# Nanobody changes against a release factor glutamine methyltransferase N-terminal domain-containing protein

The target is the release factor glutamine methyltransferase N-terminal domain-containing protein of a Verrucomicrobiota bacterium.

Target sequence: MTMTVLEVLQATTAYFNKRNIENPRLNAEHLLAHVLDQRRIELYLEFERKLSETELAPLRDLVKRRGGSAAGNGRTRRVLEI

Starting nanobody, numbered sequentially along the chain: EVQLVESGGGLVRAGGSLRLSCAASLRSPDIIIGLWGWFRQDPGKEREFVAAILTDSGSTSYPDSVKGRFTISKDNARNAVYLQMNNLKPEDTAVYYCAVFTVSRRSLRLGPYWGQGTQVTVSS

Predicted starting complex, target first:
């Protein structure tokens, strides 16, 4: 299903919150802005823009890695995917 | 629960200046304002983006139609945002709306939350 910018931010924030990532909303915004090659402020201006599968596929990978990388001593940990 | 109150609108001659203000009342300490925006609307038209500012970095954005004439600024301590409008033109006549997009550690809601608007009229 096609998701809007707002829906993607909300879903990603929920995932990061569940994974105890610090500042889950800010992290979600940084990743999506990176994927879209936009500044964070531009996301807020285009909340209703629908994202293509080409855009969503790389985001999903980055979200999974970020959700696993917040482990304690600064090392990347895939085990945090729970 | 964000309530927004705009002020500062009015009638001004072309070439003049106005400063709009918007104050937010937050119902919970968990609610943090992430972005302030100003939008405007002519009767019968869609709302037009005018200015935005991120609260954490101070990064701003403006459309070409107002760039160089309008300046958005914020006062985090007062939960307020301002729009300084210089060199006003008749085409700037509109109802101006403050908008807020929120962030929270536990909330998934972004907004926008809208004020009721303040009229700006620029006469020749």
């Amino acid at each position: 299903m096609t998701m809007t910018v707002l829906e993607v931010l909300q879903a990603t924030t929920a995932y990061f919150n569940k994974r105890n990532i610090e500042n889950p909303r800010l992290n979600a915004e940084h990743l999506l802005a990176h994927v879209l090659d936009q500044r964070r402020i531009e996301l807020y201006l285009e909340f209703e823009r629908k994202l293509s599968e080409t855009e969503l596929a790389p985001l999903r990978d980055l979200v999974k890695r970020r959700g696993g990388s917040a482990a304690g001593n600064g090392r990347t940990r895939r085990v945090l995917e729970i | 629960e964000v309530q927004l109150v705009e002020s500062g609108g009015g009638l001004v001659r072309a070439g003049g200046s106005l400063r709009l203000s918007c104050a937010a009342s937050l119902r919970s300490p968990d609610i943090i304002i992430g972005l302030w925006g100003w939008f405007r609307q002519d009767p019968g038209k869609e709302r037009e983006f005018v200015a935005a500012i991120l609260t954490d970095s101070g990064s701003t954005s403006y459309p070409d139609s107002v760039k160089g004439r309008f300046t958005i600024s914020k006062d985090n301590a007062r939960n307020a945002v301002y729009l300084q409008m210089n060199n006003l033109k008749p085409e700037d006549t509109a109802v101006y709306y403050c908008a807020v997009f929120t962030v929270s550690r536990r909330s998934l809601r972004l907004g926008p939350y809208w004020g009721q608007g303040t009229q700006v009229t620029v006469s020749s």

All structures and changes in binding described here are computed, and none has been measured.

## Step 1: D56F + R105K

The binder's D56, in CDR2, forms a salt bridge with target R40, while R105 in CDR3 grazes target N17, N23 and P24. The variant is predicted to bind more weakly, and it has no reliable pose. Phenylalanine cannot replace that charge pairing, which may explain the loss.

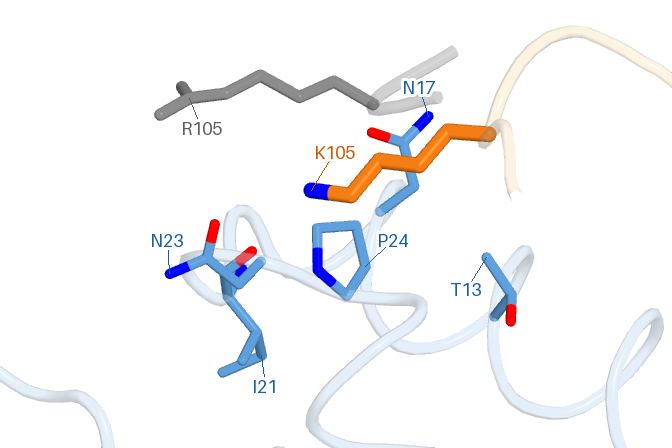
R105K overlaid on the parent's pose near target N17, N23 and P24, with the old side chain gray, the new one orange and target residues blue. In every panel, a dashed line is a polar contact in that particular model; the discussion ignores those that don't recur across predictions.

## Step 2: A52K + F101W

A52 in CDR2 rests on target I41, and F101 in CDR3 lies against target Y44 and F47. Predicted binding weakens, leaving the placement uncertain. Either a charged lysine on a hydrophobic surface or the larger indole could be responsible.

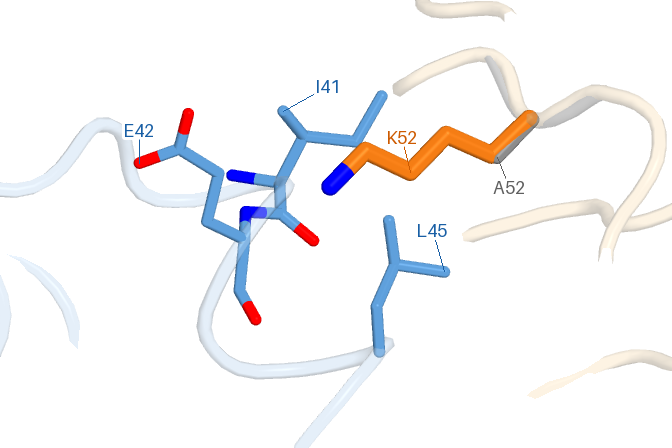
A52K overlaid on the parent's pose, with target I41, E42 and L45.

## Step 3: S59Y + G111W

S59 in CDR2 only brushes target R39 and I41, as G111 in CDR3 does target L6. This pair is also predicted to bind more weakly. With no dependable pose, I can only suspect that the loops accommodate these large rings poorly.

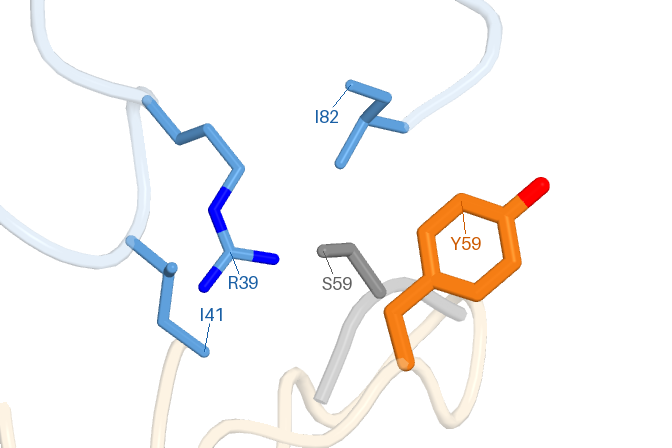
S59Y with target R39, I41 and I82.

## Step 4: L35F + V103M

L35 in CDR1 contacts target I41 and Y44, and V103 in CDR3 leans on target R25. Together the changes are predicted to bind much more tightly, and this becomes the parent.

F35 extends to target L45, while M103 stays on R25. Elsewhere in the binder, F101 reaches target L6, P112 meets F47, and T102 gains a backbone hydrogen bond with R25. The ring probably fills the hydrophobic patch better, though methionine may share the credit.

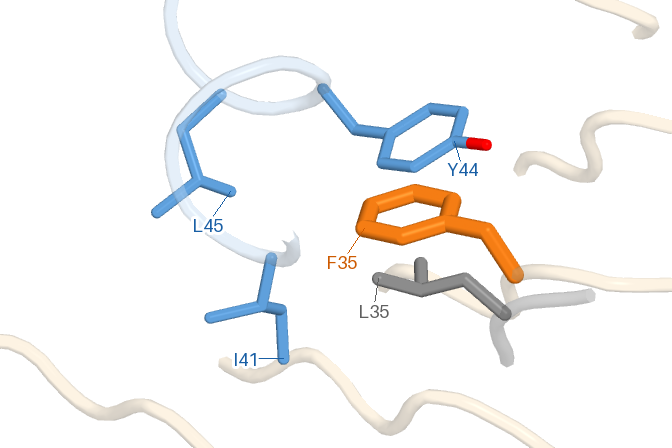
L35F with target I41, Y44 and L45.

## Step 5: F101I + M103I

The parent's F101 spans target L6, Y44 and F47, and M103 covers target R25. The prediction is much weaker binding, with no trustworthy pose. Isoleucine is hydrophobic too, but its short, branched shape may lack the reach of the residues it replaces.

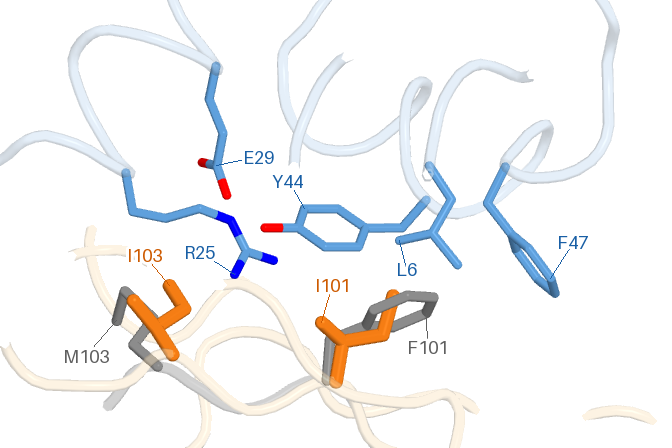
F101I + M103I overlaid on the parent's pose, with target L6, R25, E29, Y44 and F47.

## Step 6: F101I + S104D

The same replacement of the ring on target L6, Y44 and F47 now comes with a change at S104, a CDR3 residue with no lasting contact. Again the variant is predicted to bind far more weakly. The binder shifts, neither new residue holds the target, and binder T60 loses its backbone hydrogen bond with target R39. F101I, common to both steps, is the likelier cause.

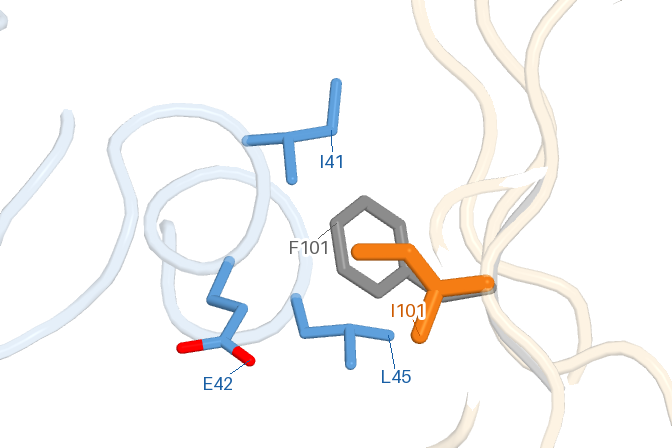
F101I with target I41, E42 and L45, the parent overlaid on the new pose.

## Step 7: G34I + S104D

Neither G34 in CDR1 nor S104 makes a persistent contact with the target. The result is predicted to bind much more tightly, so both changes carry forward.

I34 lies against target R25 and Y44, while D104 stays clear. The binder's T102 hydrogen bond and L110 contact with target R25 both go. New nonpolar packing where glycine offered no side chain is the plausible gain, although it is not tested alone.

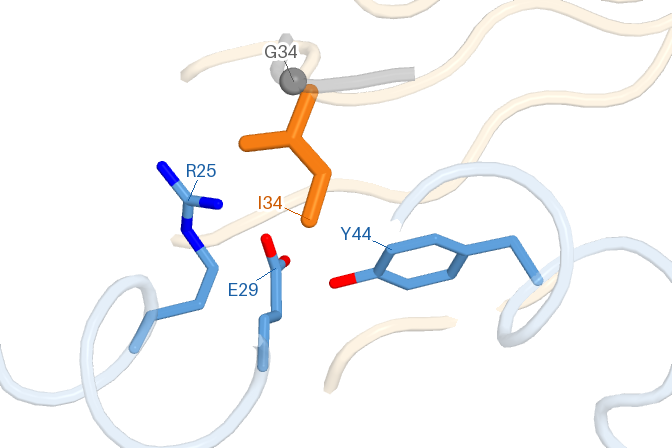
G34I with target R25, E29 and Y44.

## Step 8: L54Y + D56K

L54 in CDR2 nestles among target R40, I41 and Y44, next to the salt bridge from D56 to R40. Binding is predicted to be far weaker. In a different pose, Y54 touches target Y44 and L45 and hydrogen-bonds to the Y44 backbone, while K56 finds no stable partner. Putting a positive charge opposite an arginine probably contributes.

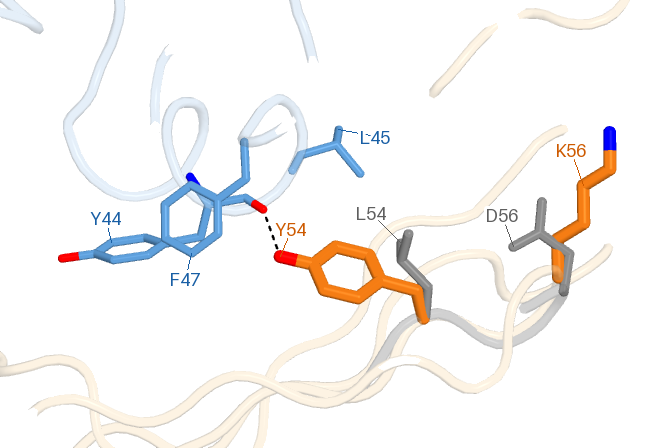
L54Y + D56K with target Y44, L45 and F47, the parent overlaid on the new pose.

## Step 9: F35D + L54W

F35 covers target I41, Y44 and L45, and L54 shares I41 and Y44 as well as touching R40. This variant is predicted to bind much more weakly. It docks differently, with D35 forming a salt bridge to target R39 and W54 lying on R39, I41 and E42. Both positions leave Y44, and the new charge pair apparently cannot repay the lost packing.

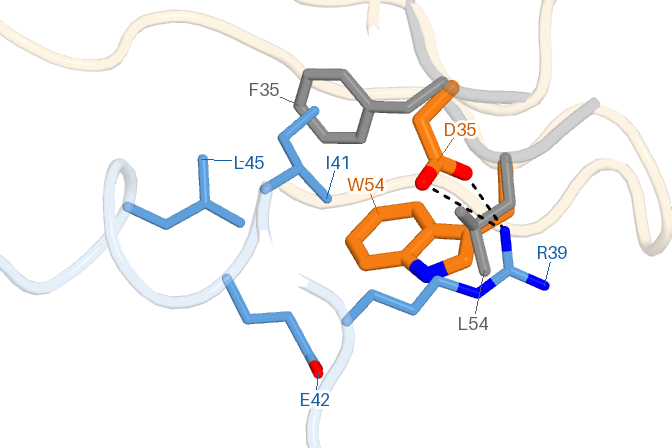
F35D + L54W with target R39, I41, E42 and L45, the parent overlaid on the new pose.

## Step 10: A52V + R109H

A52 sits on target I41, and R109 in CDR3 just skims target Q10. Here the prediction is weaker binding.

V52 adds target L45, and H109 settles against L6, L9, Q10 and R25, with hydrogen bonds involving Q10 and Y44. But the binder loses F35's contact with L45, L110's with L6, and S59's hydrogen bond to R39. The new contacts seem to displace existing ones.

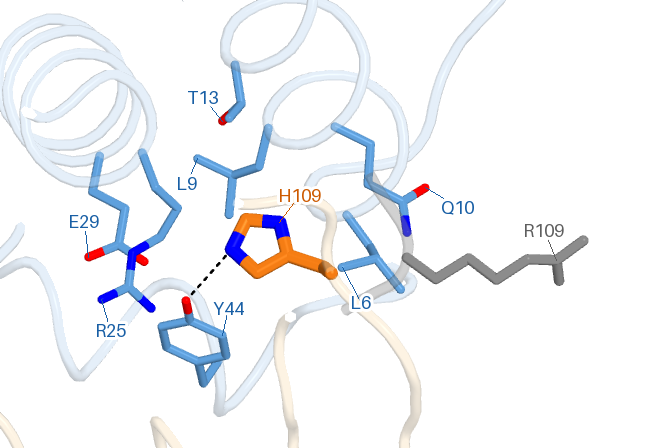
R109H with target L6, L9, Q10, T13, R25, E29 and Y44.

## Step 11: L110G + G111D

In CDR3, L110 rests against target L6 and Q10, and G111 is at the fringe of L6. Predicted binding is essentially unchanged, and the parent stays. G110 makes only glancing contacts and D111 none that last. Binder L108 trades target A14 for P24, and I34 leaves R25. Either the leucine is dispensable or the aspartate offsets its loss.

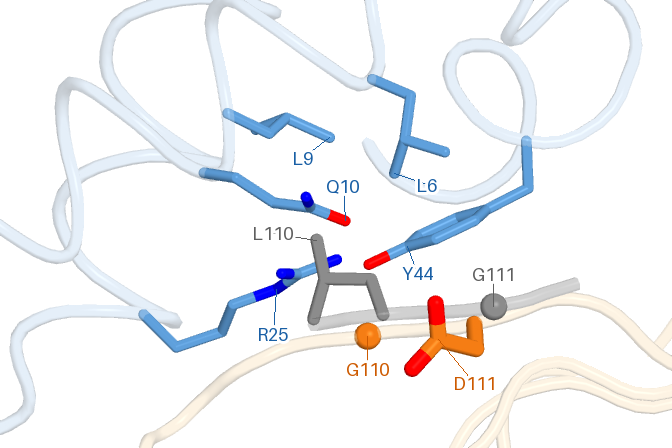
L110G + G111D with target L6, L9, Q10, R25 and Y44.

## Step 12: F35M + M103D

These changes replace the ring on target I41, Y44 and L45 and the methionine on target R25. The design is predicted to bind far more weakly, and no convincing pose emerges. Aspartate might seem a natural partner for arginine, but it is short and gives up nonpolar packing. Losing the ring could equally explain the drop.

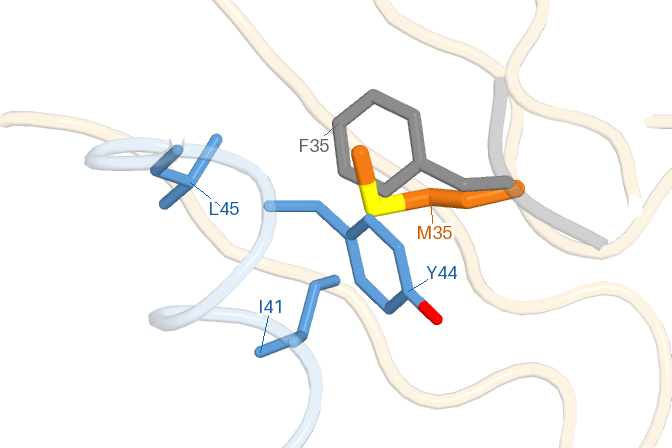
F35M overlaid on the parent's pose, with target I41, Y44 and L45.

## Step 13: T102S + G111D

T102 in CDR3 has no steady contact in this parent, and G111 only grazes target L6. The variant is predicted to bind more tightly and becomes the parent.

Neither new side chain engages the target. Binder L110 gains a backbone hydrogen bond with target Q10, and L108 again trades A14 for P24. That trade also accompanies G111D in step 11, hinting that the aspartate reshapes the loop, though T102S may contribute.

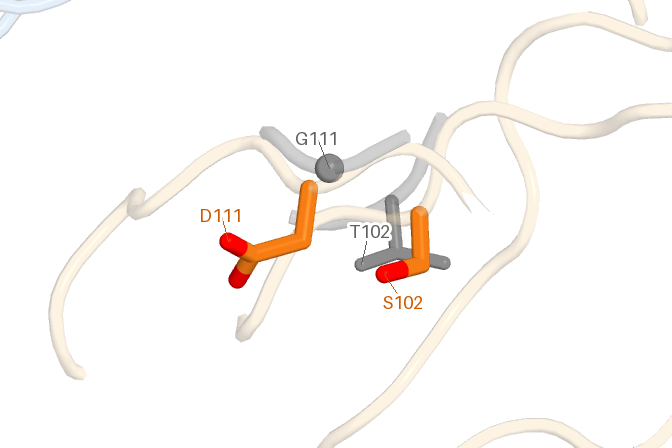
T102S + G111D, with no target residue close enough to be drawn.

## Step 14: F35I + F101W

The binder's phenylalanines share target Y44, with F35 also on I41 and L45, and F101 on L6 and F47. Changing both is predicted to weaken binding greatly. The pose changes, I35 keeps only Y44, and W101 holds Y44 and F47 but not L6. Shape seems to matter here as well as hydrophobicity.

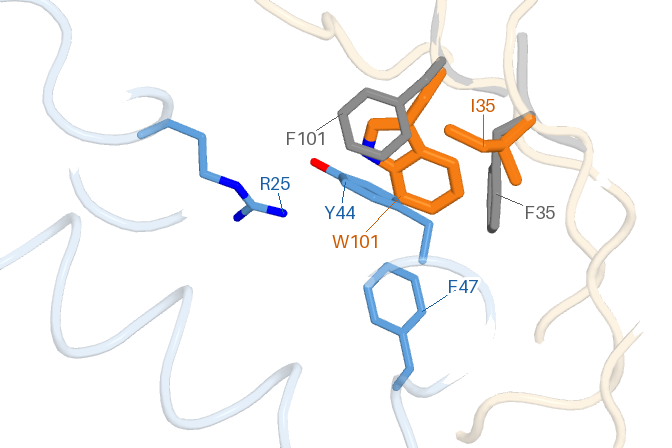
F35I + F101W with target R25, Y44 and F47, the parent overlaid on the new pose.

## Step 15: L54F + F101D

L54 contacts target R40, I41 and Y44, and F101 contacts L6, Y44 and F47. Much weaker binding is predicted, without a reliable placement. A carboxylate among those nonpolar side chains would be costly to bury, so the effect of L54F itself is hard to judge.

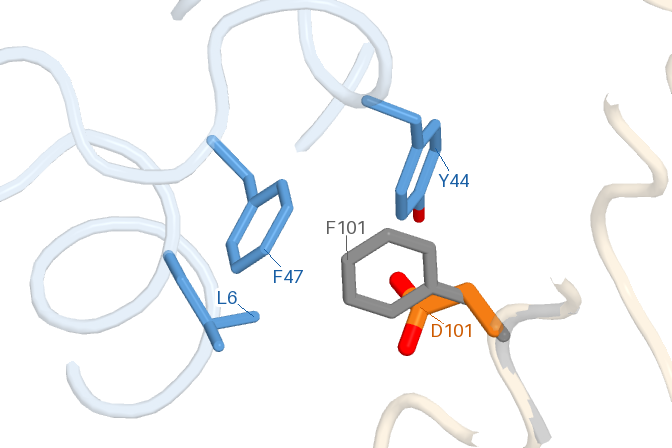
F101D overlaid on the parent's pose, with target L6, Y44 and F47.

## Step 16: F35Y + F101P

Both rings flanking target Y44 are replaced again. This variant is predicted to bind far more weakly, and its pose is unresolved. Proline removes the aromatic surface and constrains the backbone, which may suffice to explain the result whatever the tyrosine hydroxyl does.

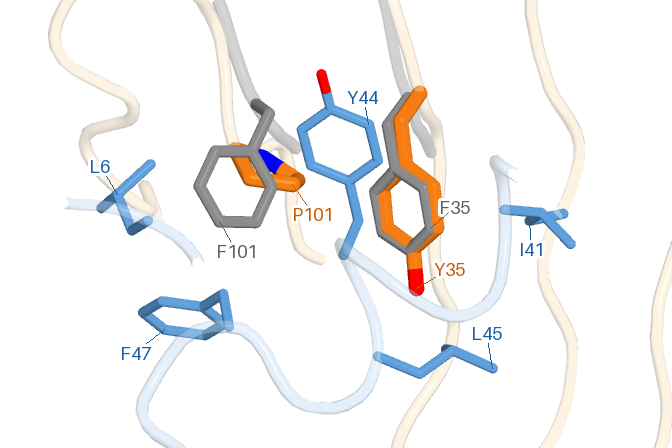
F35Y + F101P overlaid on the parent's pose, with target L6, I41, Y44, L45 and F47.

## Step 17: F35G + P112Q

F35 lies across target I41, Y44 and L45, and P112 in CDR3 meets target F47. Predicted binding falls sharply. Q112 keeps F47, but G35 loses contact. Binder A52 picks up target L45, while L54 leaves Y44, F101 leaves L6 and L108 leaves P24. This suggests that the ring also helps seat its neighbors.

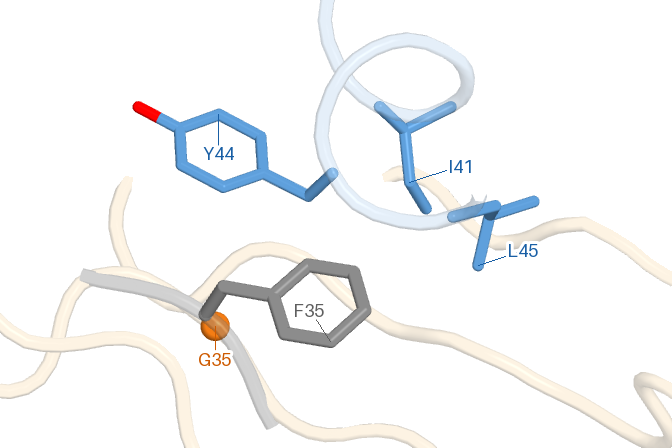
F35G with target I41, Y44 and L45.

## The final design and what the target favors

The best design comes from step 13 and carries G34I + L35F + T102S + V103M + S104D + G111D. It is predicted to bind much more tightly than the starting nanobody, with a confidently modelled interface.

Final sequence: EVQLVESGGGLVRAGGSLRLSCAASLRSPDIIIIFWGWFRQDPGKEREFVAAILTDSGSTSYPDSVKGRFTISKDNARNAVYLQMNNLKPEDTAVYYCAVFSMDRRSLRLDPYWGQGTQVTVSS

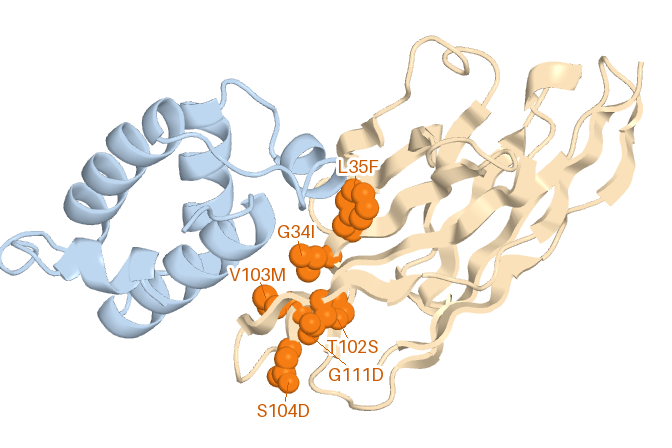
The final complex, target pale blue and binder pale orange, with side chains that differ from the start as orange spheres.

The predictions favor close hydrophobic packing around target Y44. Phenylalanine suits binder position 35, over target I41, Y44 and L45, and position 101, over L6, Y44 and F47. Binder I34 and M103 supply nonpolar surface against target R25. In CDR2, the favored arrangement keeps A52 small, L54 aliphatic and D56 acidic opposite target R40, with S59 and T60 hydrogen-bonding to R39. Binder L108 and L110 extend the interface toward target P24 and Q10, and aspartate is accommodated at the noncontacting positions 104 and 111.

Since every change comes paired, individual preferences remain inferences. The predictions argue against replacing either central phenylalanine, putting charge on the hydrophobic patch, adding bulk to CDR2 or giving up the salt bridge to target R40.